# A minibinder for Phytophthora CIAO1, side chain by side chain

The target is the cytosolic iron-sulfur protein assembly protein CIAO1 from Phytophthora, possibly just one domain of it.

Target sequence: MLEELAPRKVPGRPRKRTKAHHSESGAPITFSVAKLVPKFLKHPGTPLKWNLLKPFVPNQSKGLEENVPGQVKSYALDGKVYVWRCEFEHGATEYLEVEELAHCIEKAALANYTIIPST

The site combines strands bearing acidic and hydrophobic side chains with a neighbouring loop. A 93-residue minibinder faces it.

Starting binder sequence: SDAAERRRLIEEFARTIAEIASPELLEALLRNAEAKAELAESVAEFRDWLTQLAYKVRKVRSEDEEQRLLRQLRRQREELERQRRERERRAAQ

Computed backbone of the complex, before any changes:
């Protein structure tokens, strides 16, 4: 029984859990790193506008990480490697490669963020 | 002075990371830090930028992660060079 879910501190709990499958990390199977990486490599436009969480170290925090929400804004091919430009709520812009991007999206899913925004 | 403080911050950064970064990584980091020191709008902005860079270095656990960071530093260097050339072009007018 894998019904111990992430802490429920975030309002608007996801209603999109029509499949009860979760990876061993607790993320919905749809947003696991293992599923996301091959999908993004095949279709790099897939995560455009998706939400993600990335750890940052605020200045003077004694090295404590804070997860900051962000959104995928664009992608480009730099040589043979895709990079995704992501903008974060504290104002930073980061260029992420496929593995880090997938990890940050998985982290957002584990924290019960809506990954794919409504249109 | 502002310039002296930025130089001090680079020196402190270099001492901090020299024990954990490969020679190639250290060279790339310091090259970008020197370029950013000239372009940052304030000492506080520069300090914060160095703090994030040091955090990225401390997270490296494998050769693959190091290669990803080196690619990020190359992209960062290219952007810093564009900003420097733009500033020089505007100053020449």
């Amino acid at each position: 029984m894998l019904e111990e879910l992430a802490p429920r501190k975030v309002p608007g709990r996801p209603r999109k859990r029509t499949k009860a499958h979760h990876s061993e990390s607790g993320a919905p199977i749809t947003f696991s790193v293992a599923k996301l990486v091959p999908k993004f490599l095949k279709h790099p436009g897939t995560p455009l506008k998706w939400n993600l969480l990335k750890p940052f170290v605020p200045n003077q925090s004694k090295g404590l990480e804070e997860n900051v929400p962000g959104q995928v804004k664009s992608y480009a091919l730099d040589g043979k490697v895709y990079v995704w430009r992501c903008e974060f709520e504290h104002g930073a812009t980061e260029y992420l490669e496929v593995e880090e991007l997938a990890h940050c999206i998985e982290k957002a899913a584990l924290a019960n963020y809506t990954i794919i925004p409504s249109t | 002075s502002d310039a002296a403080e930025r130089r001090r911050l680079i020196e402190e950064f270099a001492r901090t990371i020299a024990e954990i970064a490969s020679p190639e990584l250290l060279e790339a980091l310091l090259r970008n830090a020197e370029a950013k020191a000239e372009l940052a709008e304030s000492v506080a902005e520069f300090r914060d930028w160095l703090t994030q860079l040091a955090y990225k270095v401390r997270k490296v656990r494998s050769e693959d992660e190091e290669q990803r960071l080196l690619r990020q530093l190359r992209r960062q260097r290219e952007e810093l060079e564009r900003q420097r050339r733009e500033r020089e072009r505007r100053a020449a007018q």

On the binder's helix 3, Gln52 and Tyr55 meet target Phe56, Val57 and Glu65, while Lys56 pairs with target Glu94. On helix 4, Arg68, Arg71, Arg74 and Arg75 line up opposite target Asp78 and Glu97.

All structures and binding outcomes here are computed, not measured at the bench. Each candidate is built on the running best and compared with it.

## The acidic strands and the neighbouring loop

The Arg71Glu candidate's predicted grip on the target is far looser than the starting design's. Binder Arg71 forms a salt bridge, a pairing of opposite charges, with target Glu97. Glutamate puts acid against acid, which probably explains why the variant finds no reliable placement.

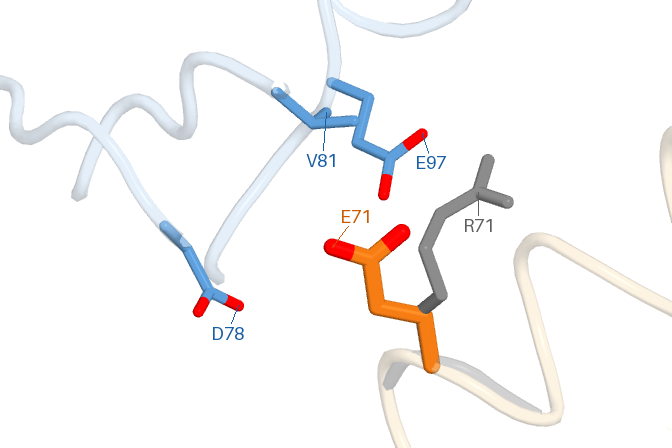
Arg71Glu overlaid on the earlier pose, with the old side chain gray, the new one orange, and target Asp78, Val81 and Glu97 blue. These views use one predicted model apiece and draw its polar contacts as dashes; the text follows the consensus of the predictions, so the two can differ.

With Tyr55Ile + Arg68Tyr + Arg71Ile, the binder is predicted to bind far more loosely. These replacements remove the hydroxyl that hydrogen-bonds to target Glu65, the arginine resting against target Glu97 and the arginine paired with it. No trustworthy complex emerges, and the blame cannot be divided.

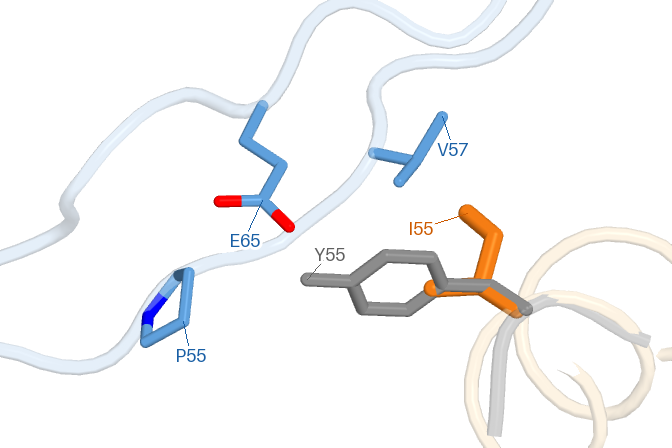
Tyr55Ile overlaid on the earlier pose, beside target Pro55, Val57 and Glu65.

The computed verdict on Ile20Tyr is that binding holds about steady. This position lies in a binder loop, where neither side chain keeps contact with the target. The running best retains isoleucine.

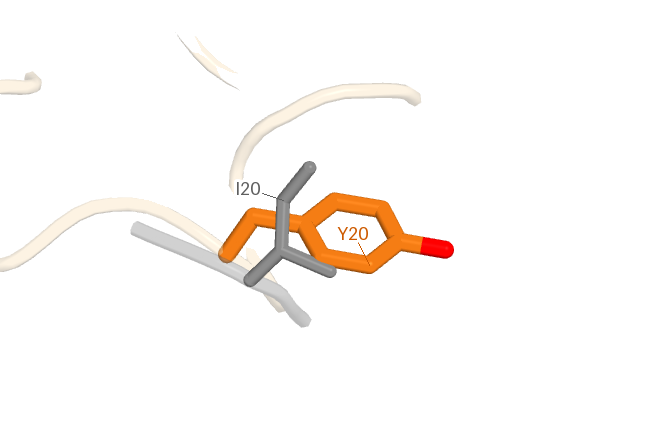
Ile20Tyr, with no target residue near enough to draw.

Tyr55Ala loosens the modelled grip. The binder's tyrosine lies against target Val57 and Glu65 and hydrogen-bonds to the latter, whereas alanine only grazes Val57. Binder Asp48 gains a hydrogen bond to the backbone of target Asn59, and binder Gln52 settles against target Val57, but these apparently do not compensate.

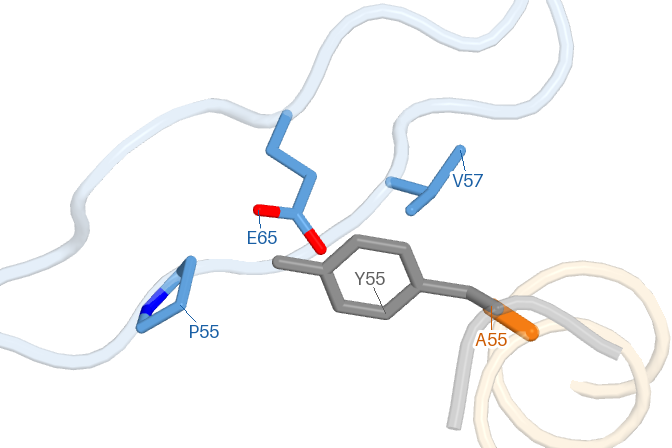
Tyr55Ala beside target Pro55, Val57 and Glu65.

With Lys59Glu, far weaker binding is expected. Lys59, on binder helix 3, only brushes target Glu65, yet the variant cannot be placed with confidence. Repulsion between the glutamates is a plausible cause, since charges act on each other without close packing.

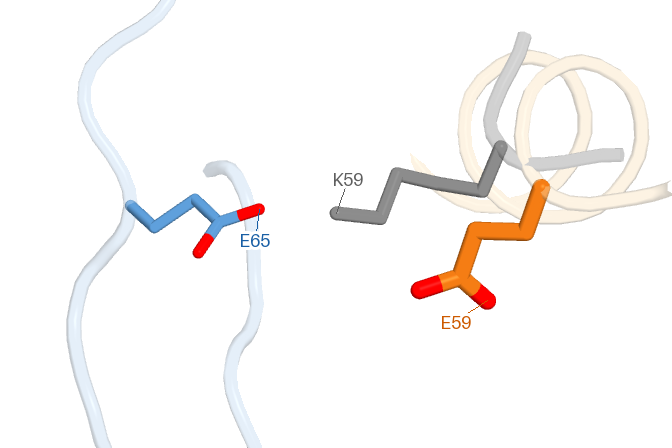
Lys59Glu near target Glu65.

## Helix 4 and target Glu97

For Arg71Asn + Arg75Leu, predicted binding is much worse. Binder Arg71 pairs with target Glu97, and Arg75 with both Asp78 and Glu97 on the target. Neutral side chains cannot form those salt bridges, and the binding geometry becomes uncertain. This candidate does not separate the two effects.

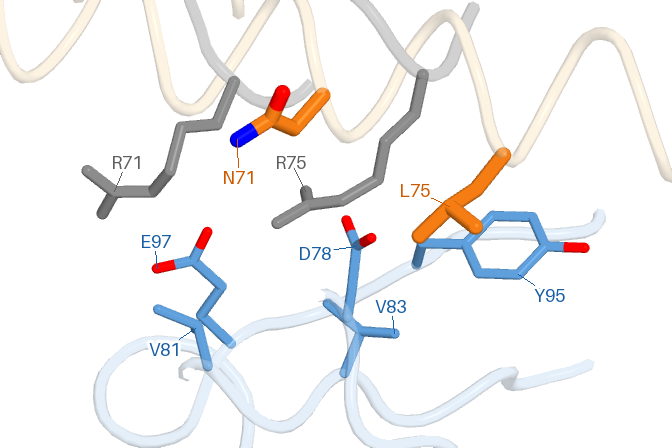
Arg71Asn + Arg75Leu among target Asp78, Val81, Val83, Tyr95 and Glu97.

The Gln72Ala candidate has a tighter predicted grip and becomes the running best. Binder Gln72 skims target Tyr95 and Glu100, while alanine makes no lasting contact, so the contacts do not explain the gain. Alanine's preference for helices may help.

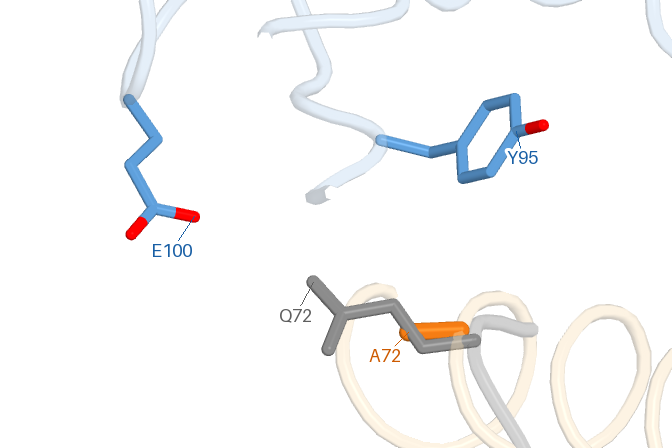
Gln72Ala near target Tyr95 and Glu100.

With Arg71Gln, the binder is modelled to hold far more loosely. Glutamine can donate hydrogen bonds but lacks arginine's charge and reach toward target Glu97. No dependable bound arrangement appears, suggesting that polarity alone is insufficient.

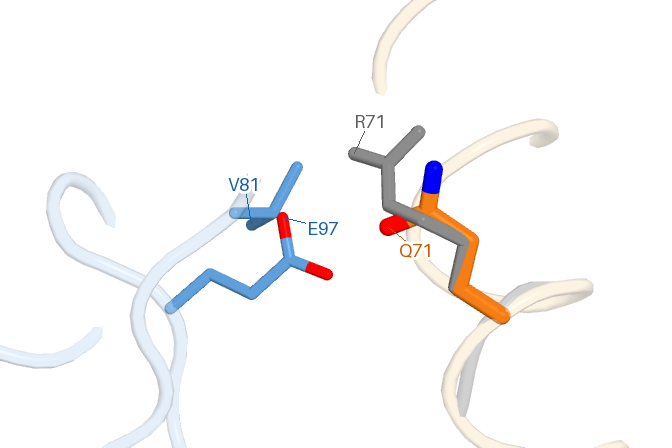
Arg71Gln overlaid on the earlier pose, beside target Val81 and Glu97.

The computed verdict on Arg71His is also much worse binding, again without a reliable placement. Histidine is shorter and mostly uncharged at neutral pH, making it a poor partner for target Glu97. Binder position 71 seems to need a long, positive side chain.

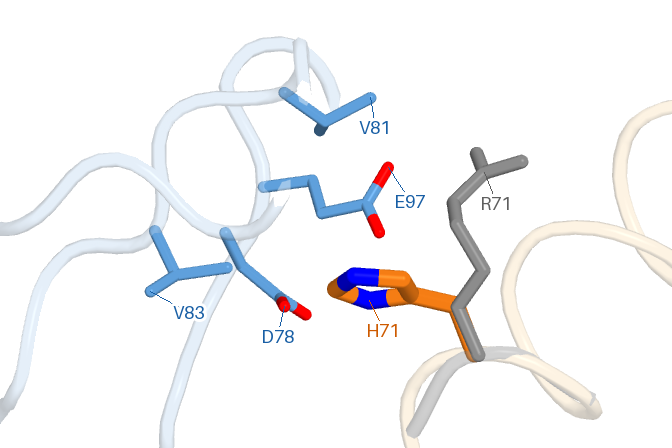
Arg71His overlaid on the earlier pose, with target Asp78, Val81, Val83 and Glu97.

## Around target Phe56 and Val83

Gln52Met makes the predicted grip far looser. Binder Gln52 leans on target Phe56 and hydrogen-bonds to the backbone of target Val57. Methionine offers a greasy surface but no amide, and the variant's position is unresolved. A polar group may be needed beside that backbone.

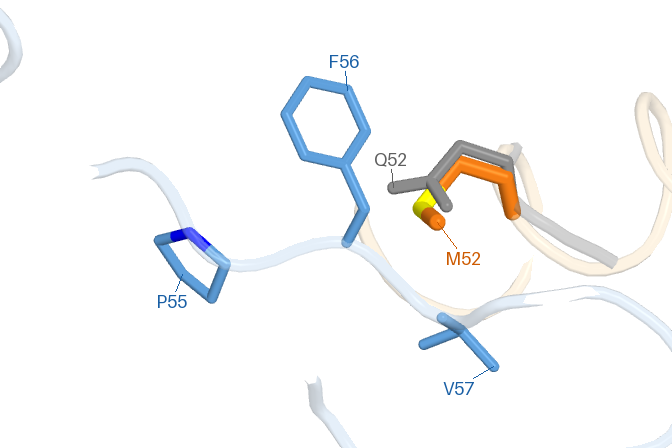
Gln52Met overlaid on the earlier pose, with target Pro55, Phe56 and Val57.

With Asp48Gln + Tyr55Leu + Arg75Gln, binding is expected to be far weaker. In the running best, binder Asp48 rests against target Asn59, Tyr55 hydrogen-bonds to target Glu65, and Arg75 bridges target Asp78 and Glu97. Both helices change at once and no credible complex results, so the cause remains open.

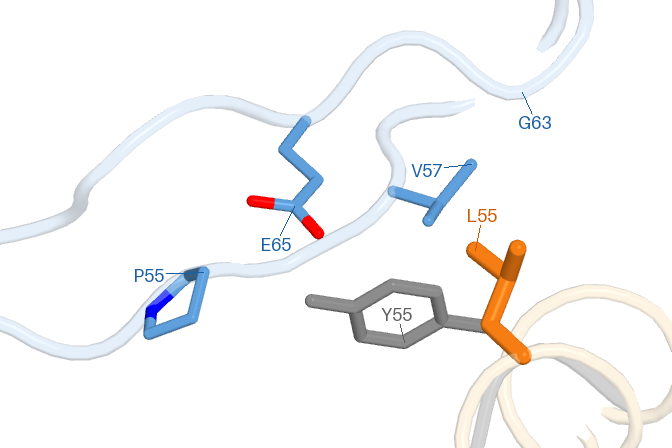
Tyr55Leu overlaid on the earlier pose, near target Pro55, Val57, Gly63 and Glu65.

For Arg75Leu alone, predicted binding improves, giving a new running best. Binder position 75 gives up its salt bridges and nestles against target Leu2, Val83 and Tyr95, a hydrophobic surface that suits leucine. The binder shifts: its Tyr55 meets target Phe56, and its Arg71 gains a salt bridge to target Asp78 and a hydrogen bond to that residue's backbone.

In hindsight, Arg71Asn probably caused the loss in Arg71Asn + Arg75Leu, although that candidate also lacks Gln72Ala.

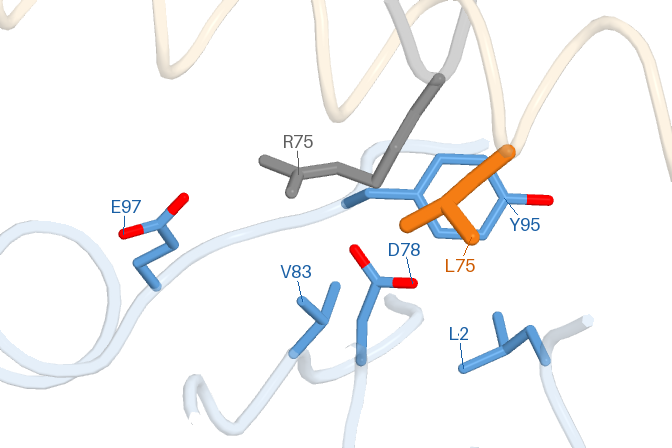
Arg75Leu among target Leu2, Asp78, Val83, Tyr95 and Glu97.

## The loop from target Val57 to Glu65

The Thr51Ile + Gln52Ser + Glu78Asp candidate's modelled grip is looser. Binder Ile51 reaches target Asn59, but the short Ser52 loses the hydrogen bond to target Val57 and scarcely meets target Phe56. The binder's Asp78 drops the hydrogen bond that glutamate makes to the backbone of target Leu2, and binder Tyr55 leaves target Phe56. Any of these losses could contribute.

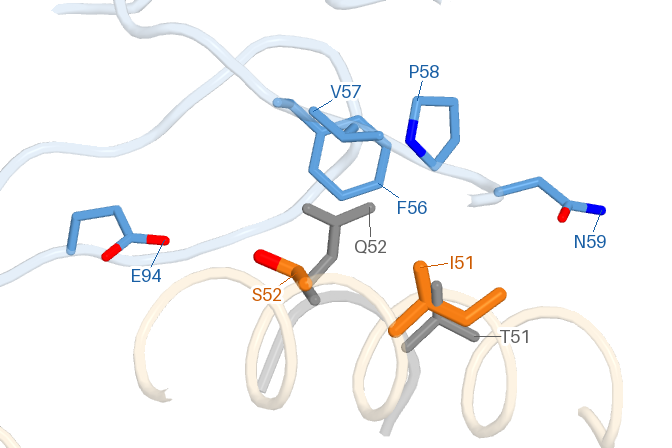
Thr51Ile + Gln52Ser beside target Phe56, Val57, Pro58, Asn59 and Glu94.

With Asp48Gln + Gln52Asn, the binder is predicted to bind more tightly, and both replacements carry forward. Binder position 48 trades a glancing contact with target Asn59 for packing against target Pro58. Binder Asn52 stays against target Phe56 without the backbone hydrogen bond, and binder Lys59 loses a salt bridge it has by now formed with target Glu65. Extra reach at 48 with an amide retained at 52 may outweigh those losses, but neither replacement is isolated.

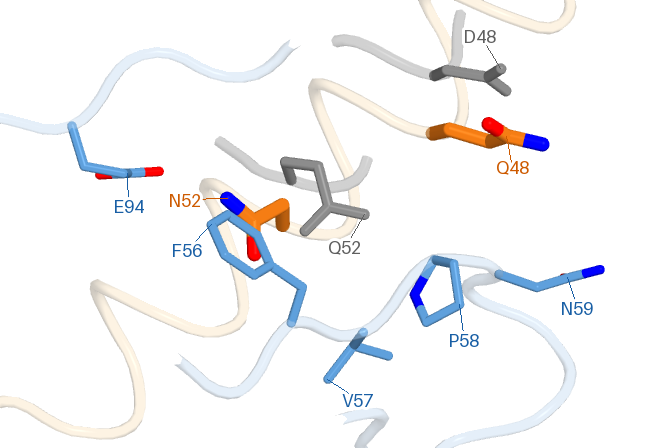
Asp48Gln + Gln52Asn beside target Phe56, Val57, Pro58, Asn59 and Glu94.

## Along helices 3 and 4

The computed verdict on Gln83Ile is essentially unchanged binding, so the running best stands. Neither side chain at this binder helix 4 position stays in touch with the target. Binder Thr51 loses its packing against target Gln60 at no evident cost.

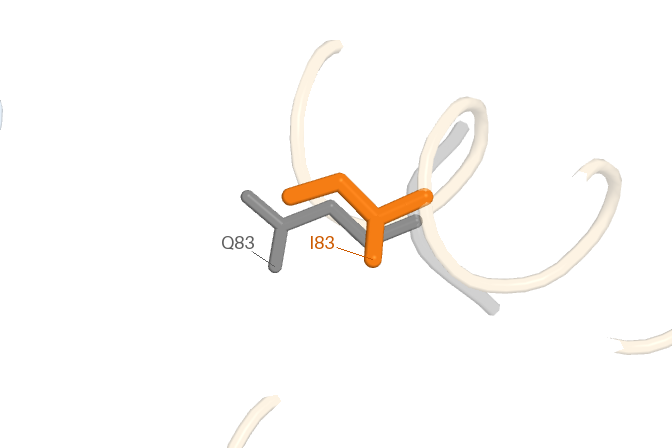
Gln83Ile, with no target residue close enough to show.

Asn52Met + Lys59Arg leaves the predicted grip far looser. Binder Met52 still lies against target Phe56, and Arg59 forms a salt bridge with target Glu65. However, binder Thr51 and Tyr55 lose their packing against target Gln60 and Glu65, respectively. Methionine is the likelier culprit given the Gln52Met result, though arginine may contribute.

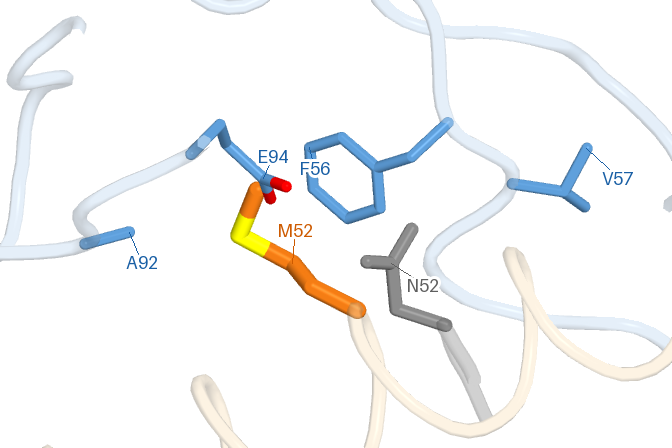
Asn52Met among target Phe56, Val57, Ala92 and Glu94.

With Arg74His, the binder is expected to hold far more loosely. Binder Arg74 forms a salt bridge with target Asp78, and the histidine variant has no convincing bound position. As at binder position 71, charge and reach probably matter.

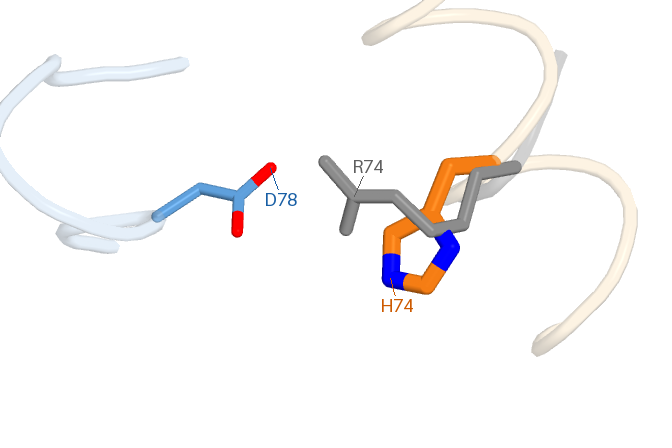
Arg74His beside target Asp78.

For Thr51Val + Tyr55Ser + Gln83Ile, predicted binding improves, and all three enter the running best. Binder Val51 keeps contact with target Val57 but leaves Gln60. Binder Ser55 gives up the ring's packing yet preserves the hydrogen bond to target Glu65, while Ile83 makes no steady contact.

Nearby, binder Gln48 gains a hydrogen bond to the backbone of target Pro58, Asn52 settles against target Val57, and Lys59 regains its salt bridge with target Glu65. Serine retains a hydroxyl that alanine, isoleucine and leucine lack, which may be why it is tolerated, but no single replacement can claim the gain.

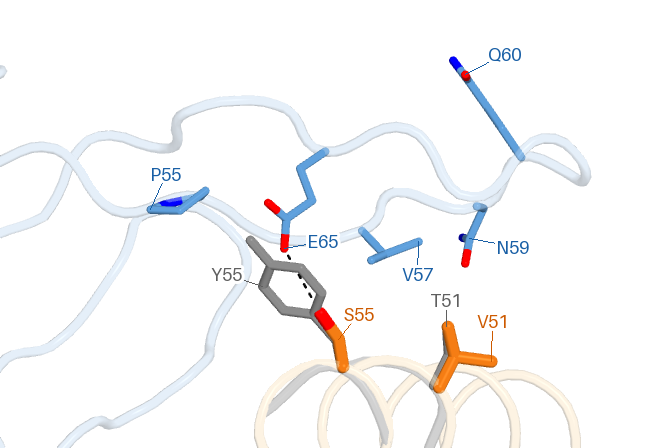
Thr51Val + Tyr55Ser near target Pro55, Val57, Asn59, Gln60 and Glu65.

The Glu79Lys candidate's modelled grip is far looser, and its placement is unreliable. Glu79, on binder helix 4, only grazes target Tyr95, so direct contacts do not account for the loss. Another positive charge on this arginine-rich helix may be unfavorable.

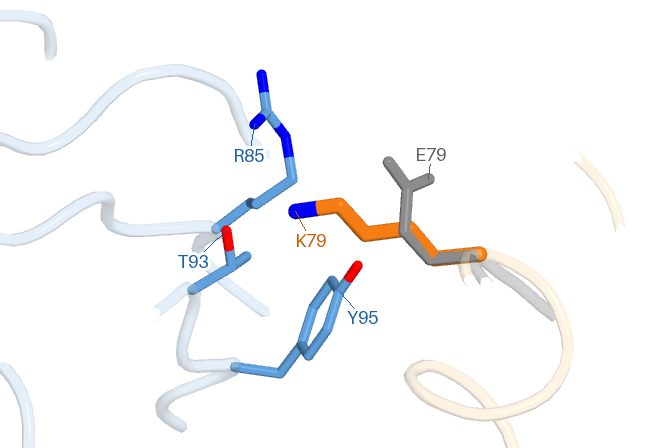
Glu79Lys overlaid on the earlier pose, near target Arg85, Thr93 and Tyr95.

## The whole interface

The best design overall carries Asp48Gln + Thr51Val + Gln52Asn + Tyr55Ser + Gln72Ala + Arg75Leu + Gln83Ile. Its predicted binding is far better than the starting design's, and its interface is modelled with confidence.

Final binder sequence: SDAAERRRLIEEFARTIAEIASPELLEALLRNAEAKAELAESVAEFRQWLVNLASKVRKVRSEDEEQRLLRALRLQREELERIRRERERRAAQ

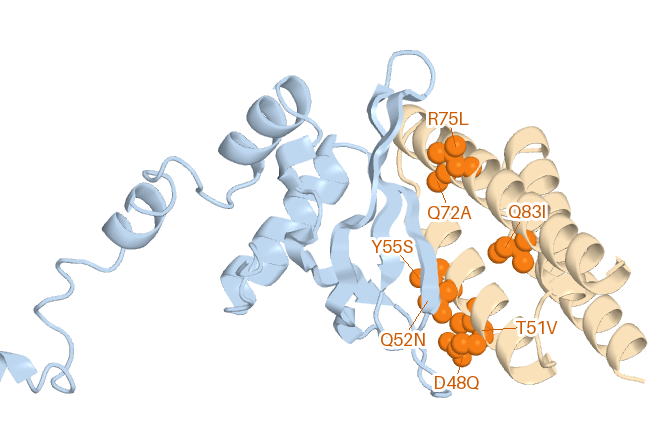
The final complex, with the target pale blue, the binder pale orange and side chains that differ from the start as orange spheres.

On binder helix 4, the predictions favor long, positive side chains beside a hydrophobic one. Arg71 pairs with target Asp78 and Glu97, Arg74 pairs with target Asp78, and Arg68 rests against target Glu97. Leu75 covers target Val83 and Tyr95, and alanine is preferred to glutamine at binder position 72.

On helix 3, they favor amides at positions 48 and 52, which in the final model hydrogen-bond to the target backbone around Val57, with Asn52 also against target Phe56. A small hydrophobic side chain at 51 meets target Val57, and a hydroxyl at 55 engages target Glu65. These choices are supported in combination rather than singly. Binder Lys56 and Lys59 supply positive partners for target Glu94 and Glu65.

The predictions argue against shortening or neutralizing binder Arg71 or Arg74, and against reversing the charge at binder positions 59, 71 or 79. They also disfavor methionine at 52 and side chains without a hydroxyl at 55.